# Designing a minibinder against a fungal intron-encoded protein

A tryptophan stands out on one helix of this binding site, near a row of leucines, while a second helix and a strand offer more polar side chains. The target is the protein encoded by an intronic ORF in the rns gene of Agaricomycetes, and the binder has 88 residues.

Target sequence: MNKEDSQFERMLTNAWVILKYLLFSHIMFKDMEKALFNLWLEWFVGFCDADANFQVFPKKRSYLTKEGILNEYYNIGYGFHIGLSIKDLPLLEKVKTQLNSIGHIYVYSHRDEARWAVTKKTELIYLIETVFEKQPLLTEHQRVRYARLKYGVLNNFNRVETLGEYEKFIHRNYVETNILDNYYTSGTAFDNWILGFVNGEGCFYVHKKGHLVFYIEHTDKQVLELIKTRLSLSPNILDRGNRNSTRKDTYSLTISSKKDILAIRSLCENPLLNKLEGQKLVQYNNWQVNA

Starting binder: SDPILEWKKELVKEAKAELNAAKALYKLAKIAYSAKEPGAKEAYKYFKKAYKEDKAKYKSYKKDVEESERQLRAEERYNRRGGGRRRR

Nothing here is measured: all structures and effects on binding are a model's predictions. Each variant is compared with the parent sequence, the best design so far, and only improvements are carried forward. Residues belong to the binder unless marked as the target's.

## A43I

Q: A43, in helix 2, grazes target L23. How does A43I affect binding?

A: Neutrally: predicted binding is about the same. Isoleucine rests against target W16 and L23, so there seems to be room for it, but little reward.

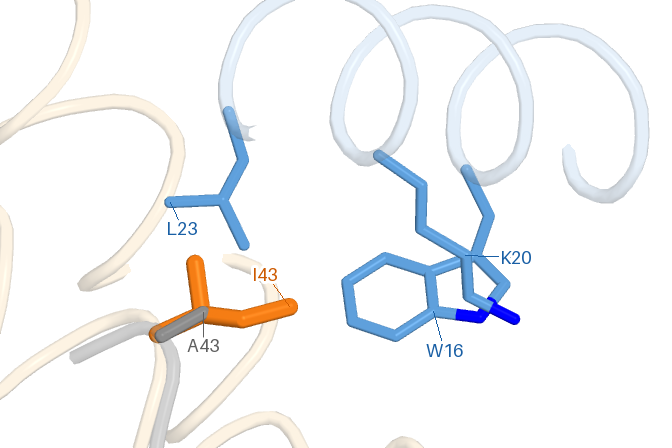
A43I beside target W16, K20 and L23, with the old side chain gray, the new one orange and target residues blue. The close-ups each come from a single predicted structure, whose polar contacts are dashed; a bond that most other predictions lack is treated as absent in the text.

## E18K/Y61L

Q: E18, in helix 1, pairs with target K30 but lies near target E33. Y61, in helix 2, contacts target T97, N100 and S101, hydrogen-bonding to the threonine's backbone. Would E18K/Y61L disrupt binding?

A: No, it enhances predicted binding and becomes the parent sequence. K18 forms a salt bridge with target E33, E53 takes over target K30, and L61 keeps only target T97. Turning repulsion into attraction plausibly helps, though neither mutation is tested alone.

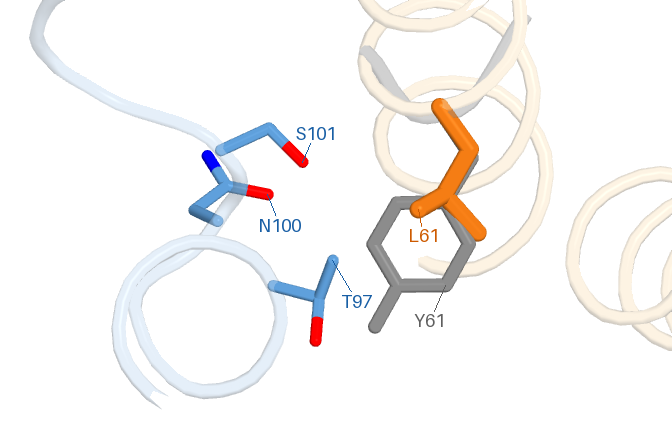
Y61L beside target T97, N100 and S101.

## L28S/D64Q

Q: L28, in helix 1, brushes target L19. D64, in helix 2, sits near target E93, forms a salt bridge with target K96 and hydrogen-bonds to target S101. Should I worry about L28S/D64Q?

A: Yes, binding is predicted to worsen greatly. The binder cannot be placed reliably, so contacts offer no explanation. Losing either a hydrophobic side chain or a charge pair could be responsible.

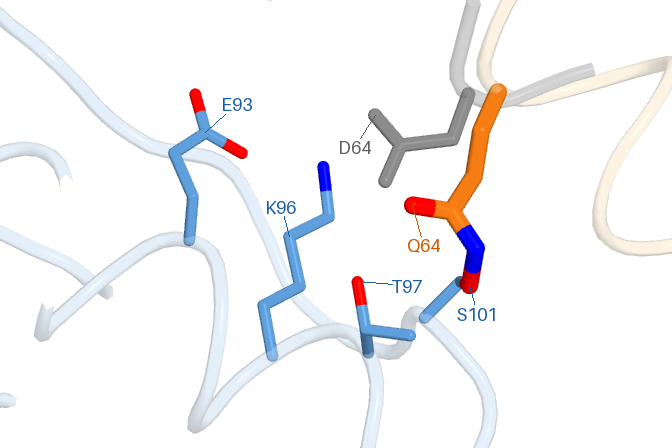
D64Q with target E93, K96, T97 and S101.

## R86G

Q: R86, in helix 3, makes no lasting contact with the target. What is the effect of R86G?

A: Neutral: modelled binding is essentially unaltered. Glycine skims target S109, and E53 loses its bridge to target K30. This end of the binder probably contributes little.

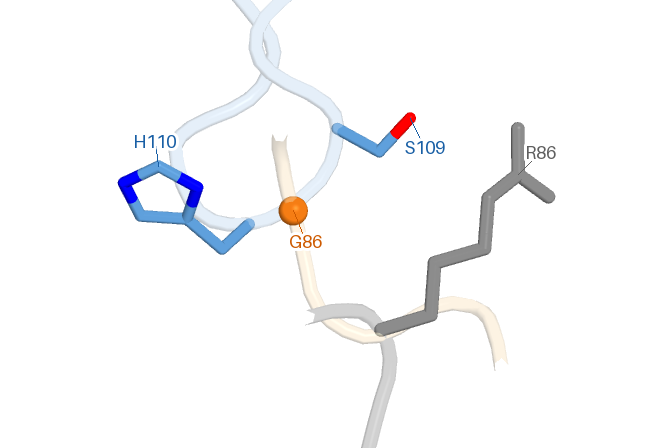
R86G near target S109 and H110, with the old binder laid onto the new pose.

## E37D/D64E

Q: Loop residue E37 leans on target W16, while D64 engages target K96 and S101. Would E37D/D64E disrupt binding?

A: Yes, predicted binding weakens. Both acids keep their partners, but A43 leaves target W16 and E53 leaves target K30. The charges are unchanged, so side-chain length may matter at one or both positions.

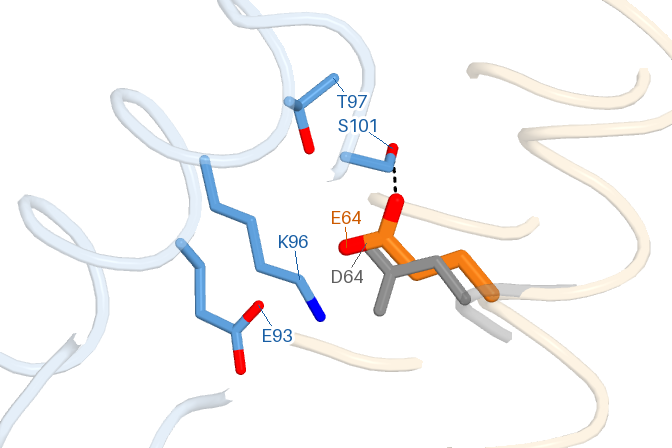
D64E with target E93, K96, T97 and S101.

## L11A/A50I

Q: L11, in helix 1, rests on target T97, and A50, in helix 2, just reaches target H26. Might L11A/A50I wreck binding?

A: Yes, a large loss is predicted. I50 meets target H26 and K30, but A11 loses contact, as do F47 with target L19 and E53 with target K30. A cavity at 11 or crowding at 50 could explain it.

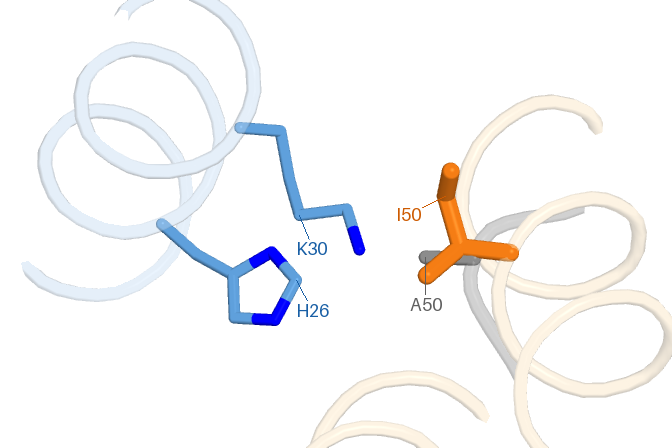
A50I beside target H26 and K30.

## E37D/A43R

Q: E37 and A43 both lie against target W16. How would you characterise E37D/A43R?

A: Very unfavourable: computed binding suffers badly, and no dependable arrangement emerges. Arginine may suit this hydrophobic patch poorly, although E37D could share the blame.

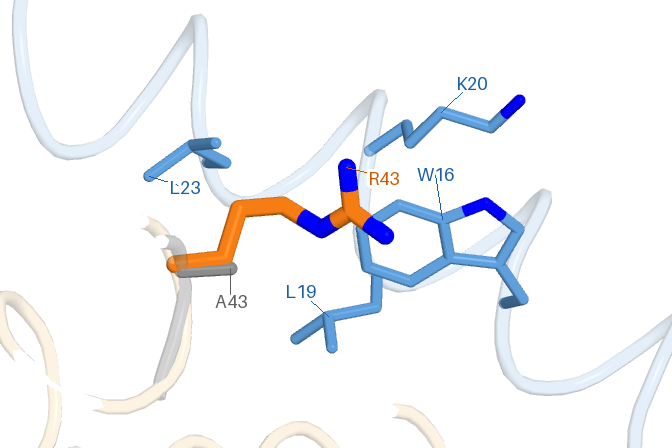
A43R laid onto the earlier design's pose, with target W16, L19, K20 and L23.

## Y46W/E67V

Q: In helix 2, Y46 contacts target L23, H26 and I27, hydrogen-bonding to the histidine, and E67 touches target H104. Would Y46W/E67V disrupt binding?

A: No, predicted binding looks undisturbed. W46 covers target H26, I27 and K30, while V67 scarcely reaches target H104. Contacts gained and lost, here and around target W16, may cancel out.

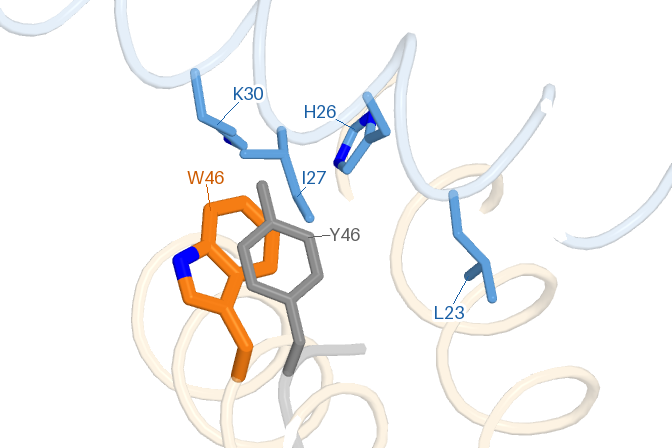
Y46W with target L23, H26, I27 and K30.

## L25M/G39I

Q: L25, in helix 1, sits against target L22, and loop residue G39 grazes target W16. Is L25M/G39I cause for concern?

A: Yes, binding is predicted to worsen. M25 adds target H26 and I39 reaches target L23, but A40 and A43 come away from target W16. Replacing a flexible glycine may distort the loop.

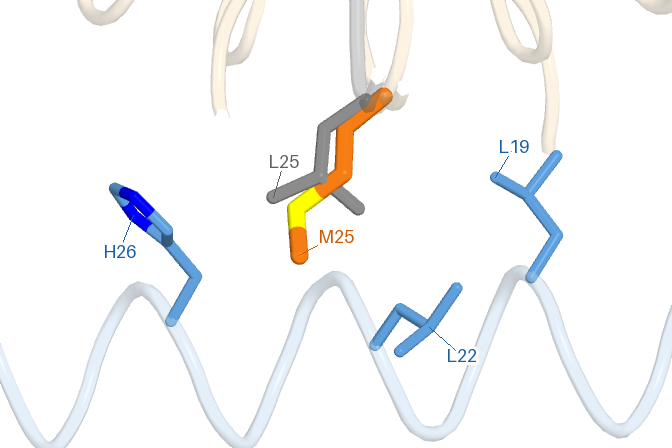
L25M beside target L19, L22 and H26.

## Q71R

Q: Q71, in helix 2, hydrogen-bonds to target H104. What does Q71R do to binding?

A: It is favourable: predicted binding improves, and the mutation joins the parent sequence. R71 forms a salt bridge with target E93 and lies against target V107. E67 gains a bridge to target K96, while E53 loses its own. Arginine's reach and positive charge probably suit this acidic spot.

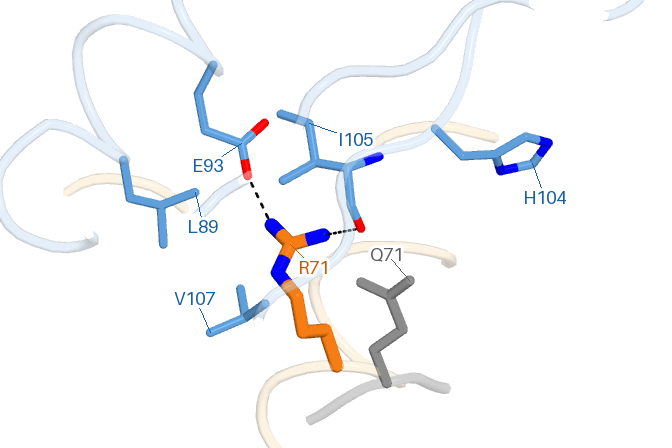
Q71R with target L89, E93, H104, I105 and V107.

## W7D/A43F

Q: W7, in helix 1, spans target E93, K94 and T97, and A43 touches target W16. Would W7D/A43F disrupt binding?

A: Yes, modelled binding is severely disrupted. D7 holds no stable contact, while F43 meets target W16, K20, L23 and I27. Trading a broad ring for an acid near target E93 is a likely cause, though phenylalanine may also be too bulky.

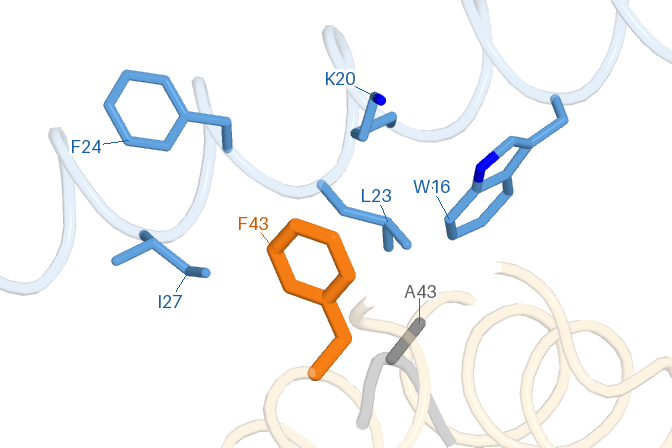
A43F among target W16, K20, L23, F24 and I27.

## I4Y/K18T

Q: I4, in helix 1, nestles against target L89, P90 and E93, and K18 pairs with target E33. Should I worry about I4Y/K18T?

A: Yes, binding is expected to be far weaker. Y4 keeps only target P90, T18 loses the salt bridge, and L11 slips off target T97. Poorer fit and lost attraction may both contribute.

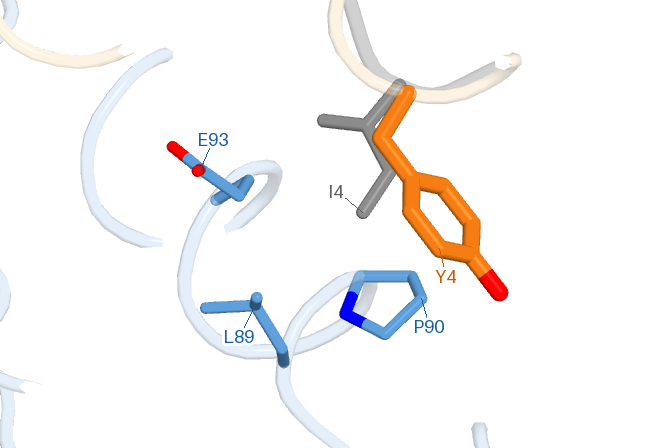
I4Y beside target L89, P90 and E93.

## A29G/D64S

Q: A29, in helix 1, brushes target L19, while D64 bonds with target K96 and S101. What is the effect of A29G/D64S?

A: Unfavourable: predicted binding suffers. G29 still brushes the leucine, but S64 loses the salt bridge and hydrogen bond. That loss may be the cause, or glycine may loosen the helix.

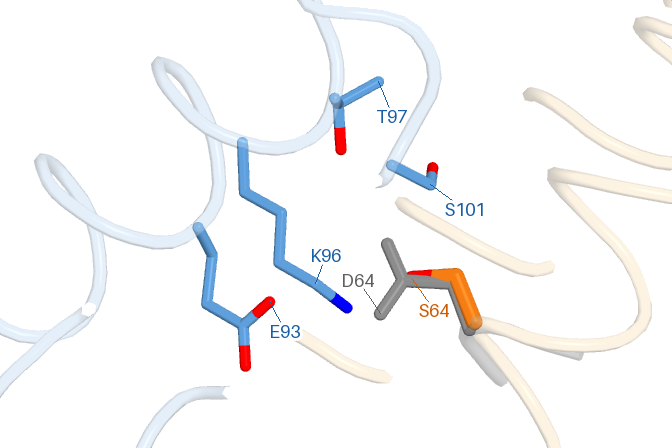
D64S with target E93, K96, T97 and S101.

## A32I/S60A

Q: A32, in helix 1, contacts target W16, and S60, in helix 2, skims target N100 and S101. Would A32I/S60A disrupt binding?

A: No, it enhances predicted binding and becomes the parent sequence. I32 spreads across target A15, W16 and L19, A35 gains target L12, and A60 remains peripheral. Fuller hydrophobic packing may help, as may alanine's preference for helices.

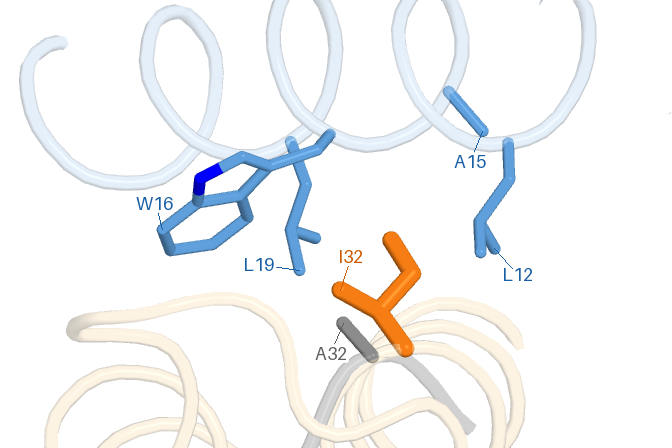
A32I with target L12, A15, W16 and L19.

## K8Q/L25M

Q: K8, in helix 1, forms a salt bridge with target E93, and L25 rests on target L22. Might K8Q/L25M wreck binding?

A: No, it seems to leave predicted binding alone. Q8 hydrogen-bonds to target E93, R71 loses its bridge there, and M25 keeps target L22. Methionine appears tolerable, which casts suspicion on G39I in the earlier pairing.

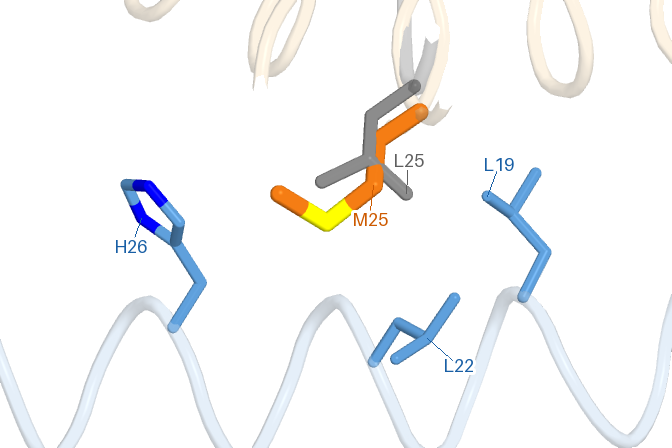
L25M near target L19, L22 and H26.

## The final design

The best design carries E18K/A32I/S60A/Y61L/Q71R. It is predicted to bind far better than the start, with a confidently modelled interface.

Final sequence: SDPILEWKKELVKEAKAKLNAAKALYKLAKIIYSAKEPGAKEAYKYFKKAYKEDKAKYKALKKDVEESERRLRAEERYNRRGGGRRRR

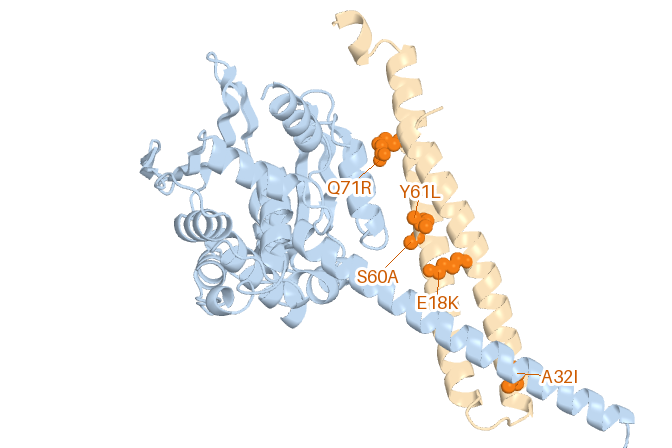
The final complex, with the target pale blue, the binder pale orange and side chains that differ from the start as orange spheres.

## What this target wants

Around target W16, L19 and L23, the predictions favour hydrophobic cover from L28, I32, an aromatic residue at 46, and F47. Around target P90 and T97, they favour keeping I4, W7 and L11. The preferred designs also match charges, with K18 facing target E33, R71 facing target E93, and D64 facing target K96.

The predictions disfavour variants that shrink these hydrophobic residues, replace D64, alter the loop at 37 or 39, or put arginine at 43. Those mutations all come in pairs, so individual blame is uncertain. Adding bulk at 39, 43 or 50 creates contacts, yet none of those variants improves predicted binding.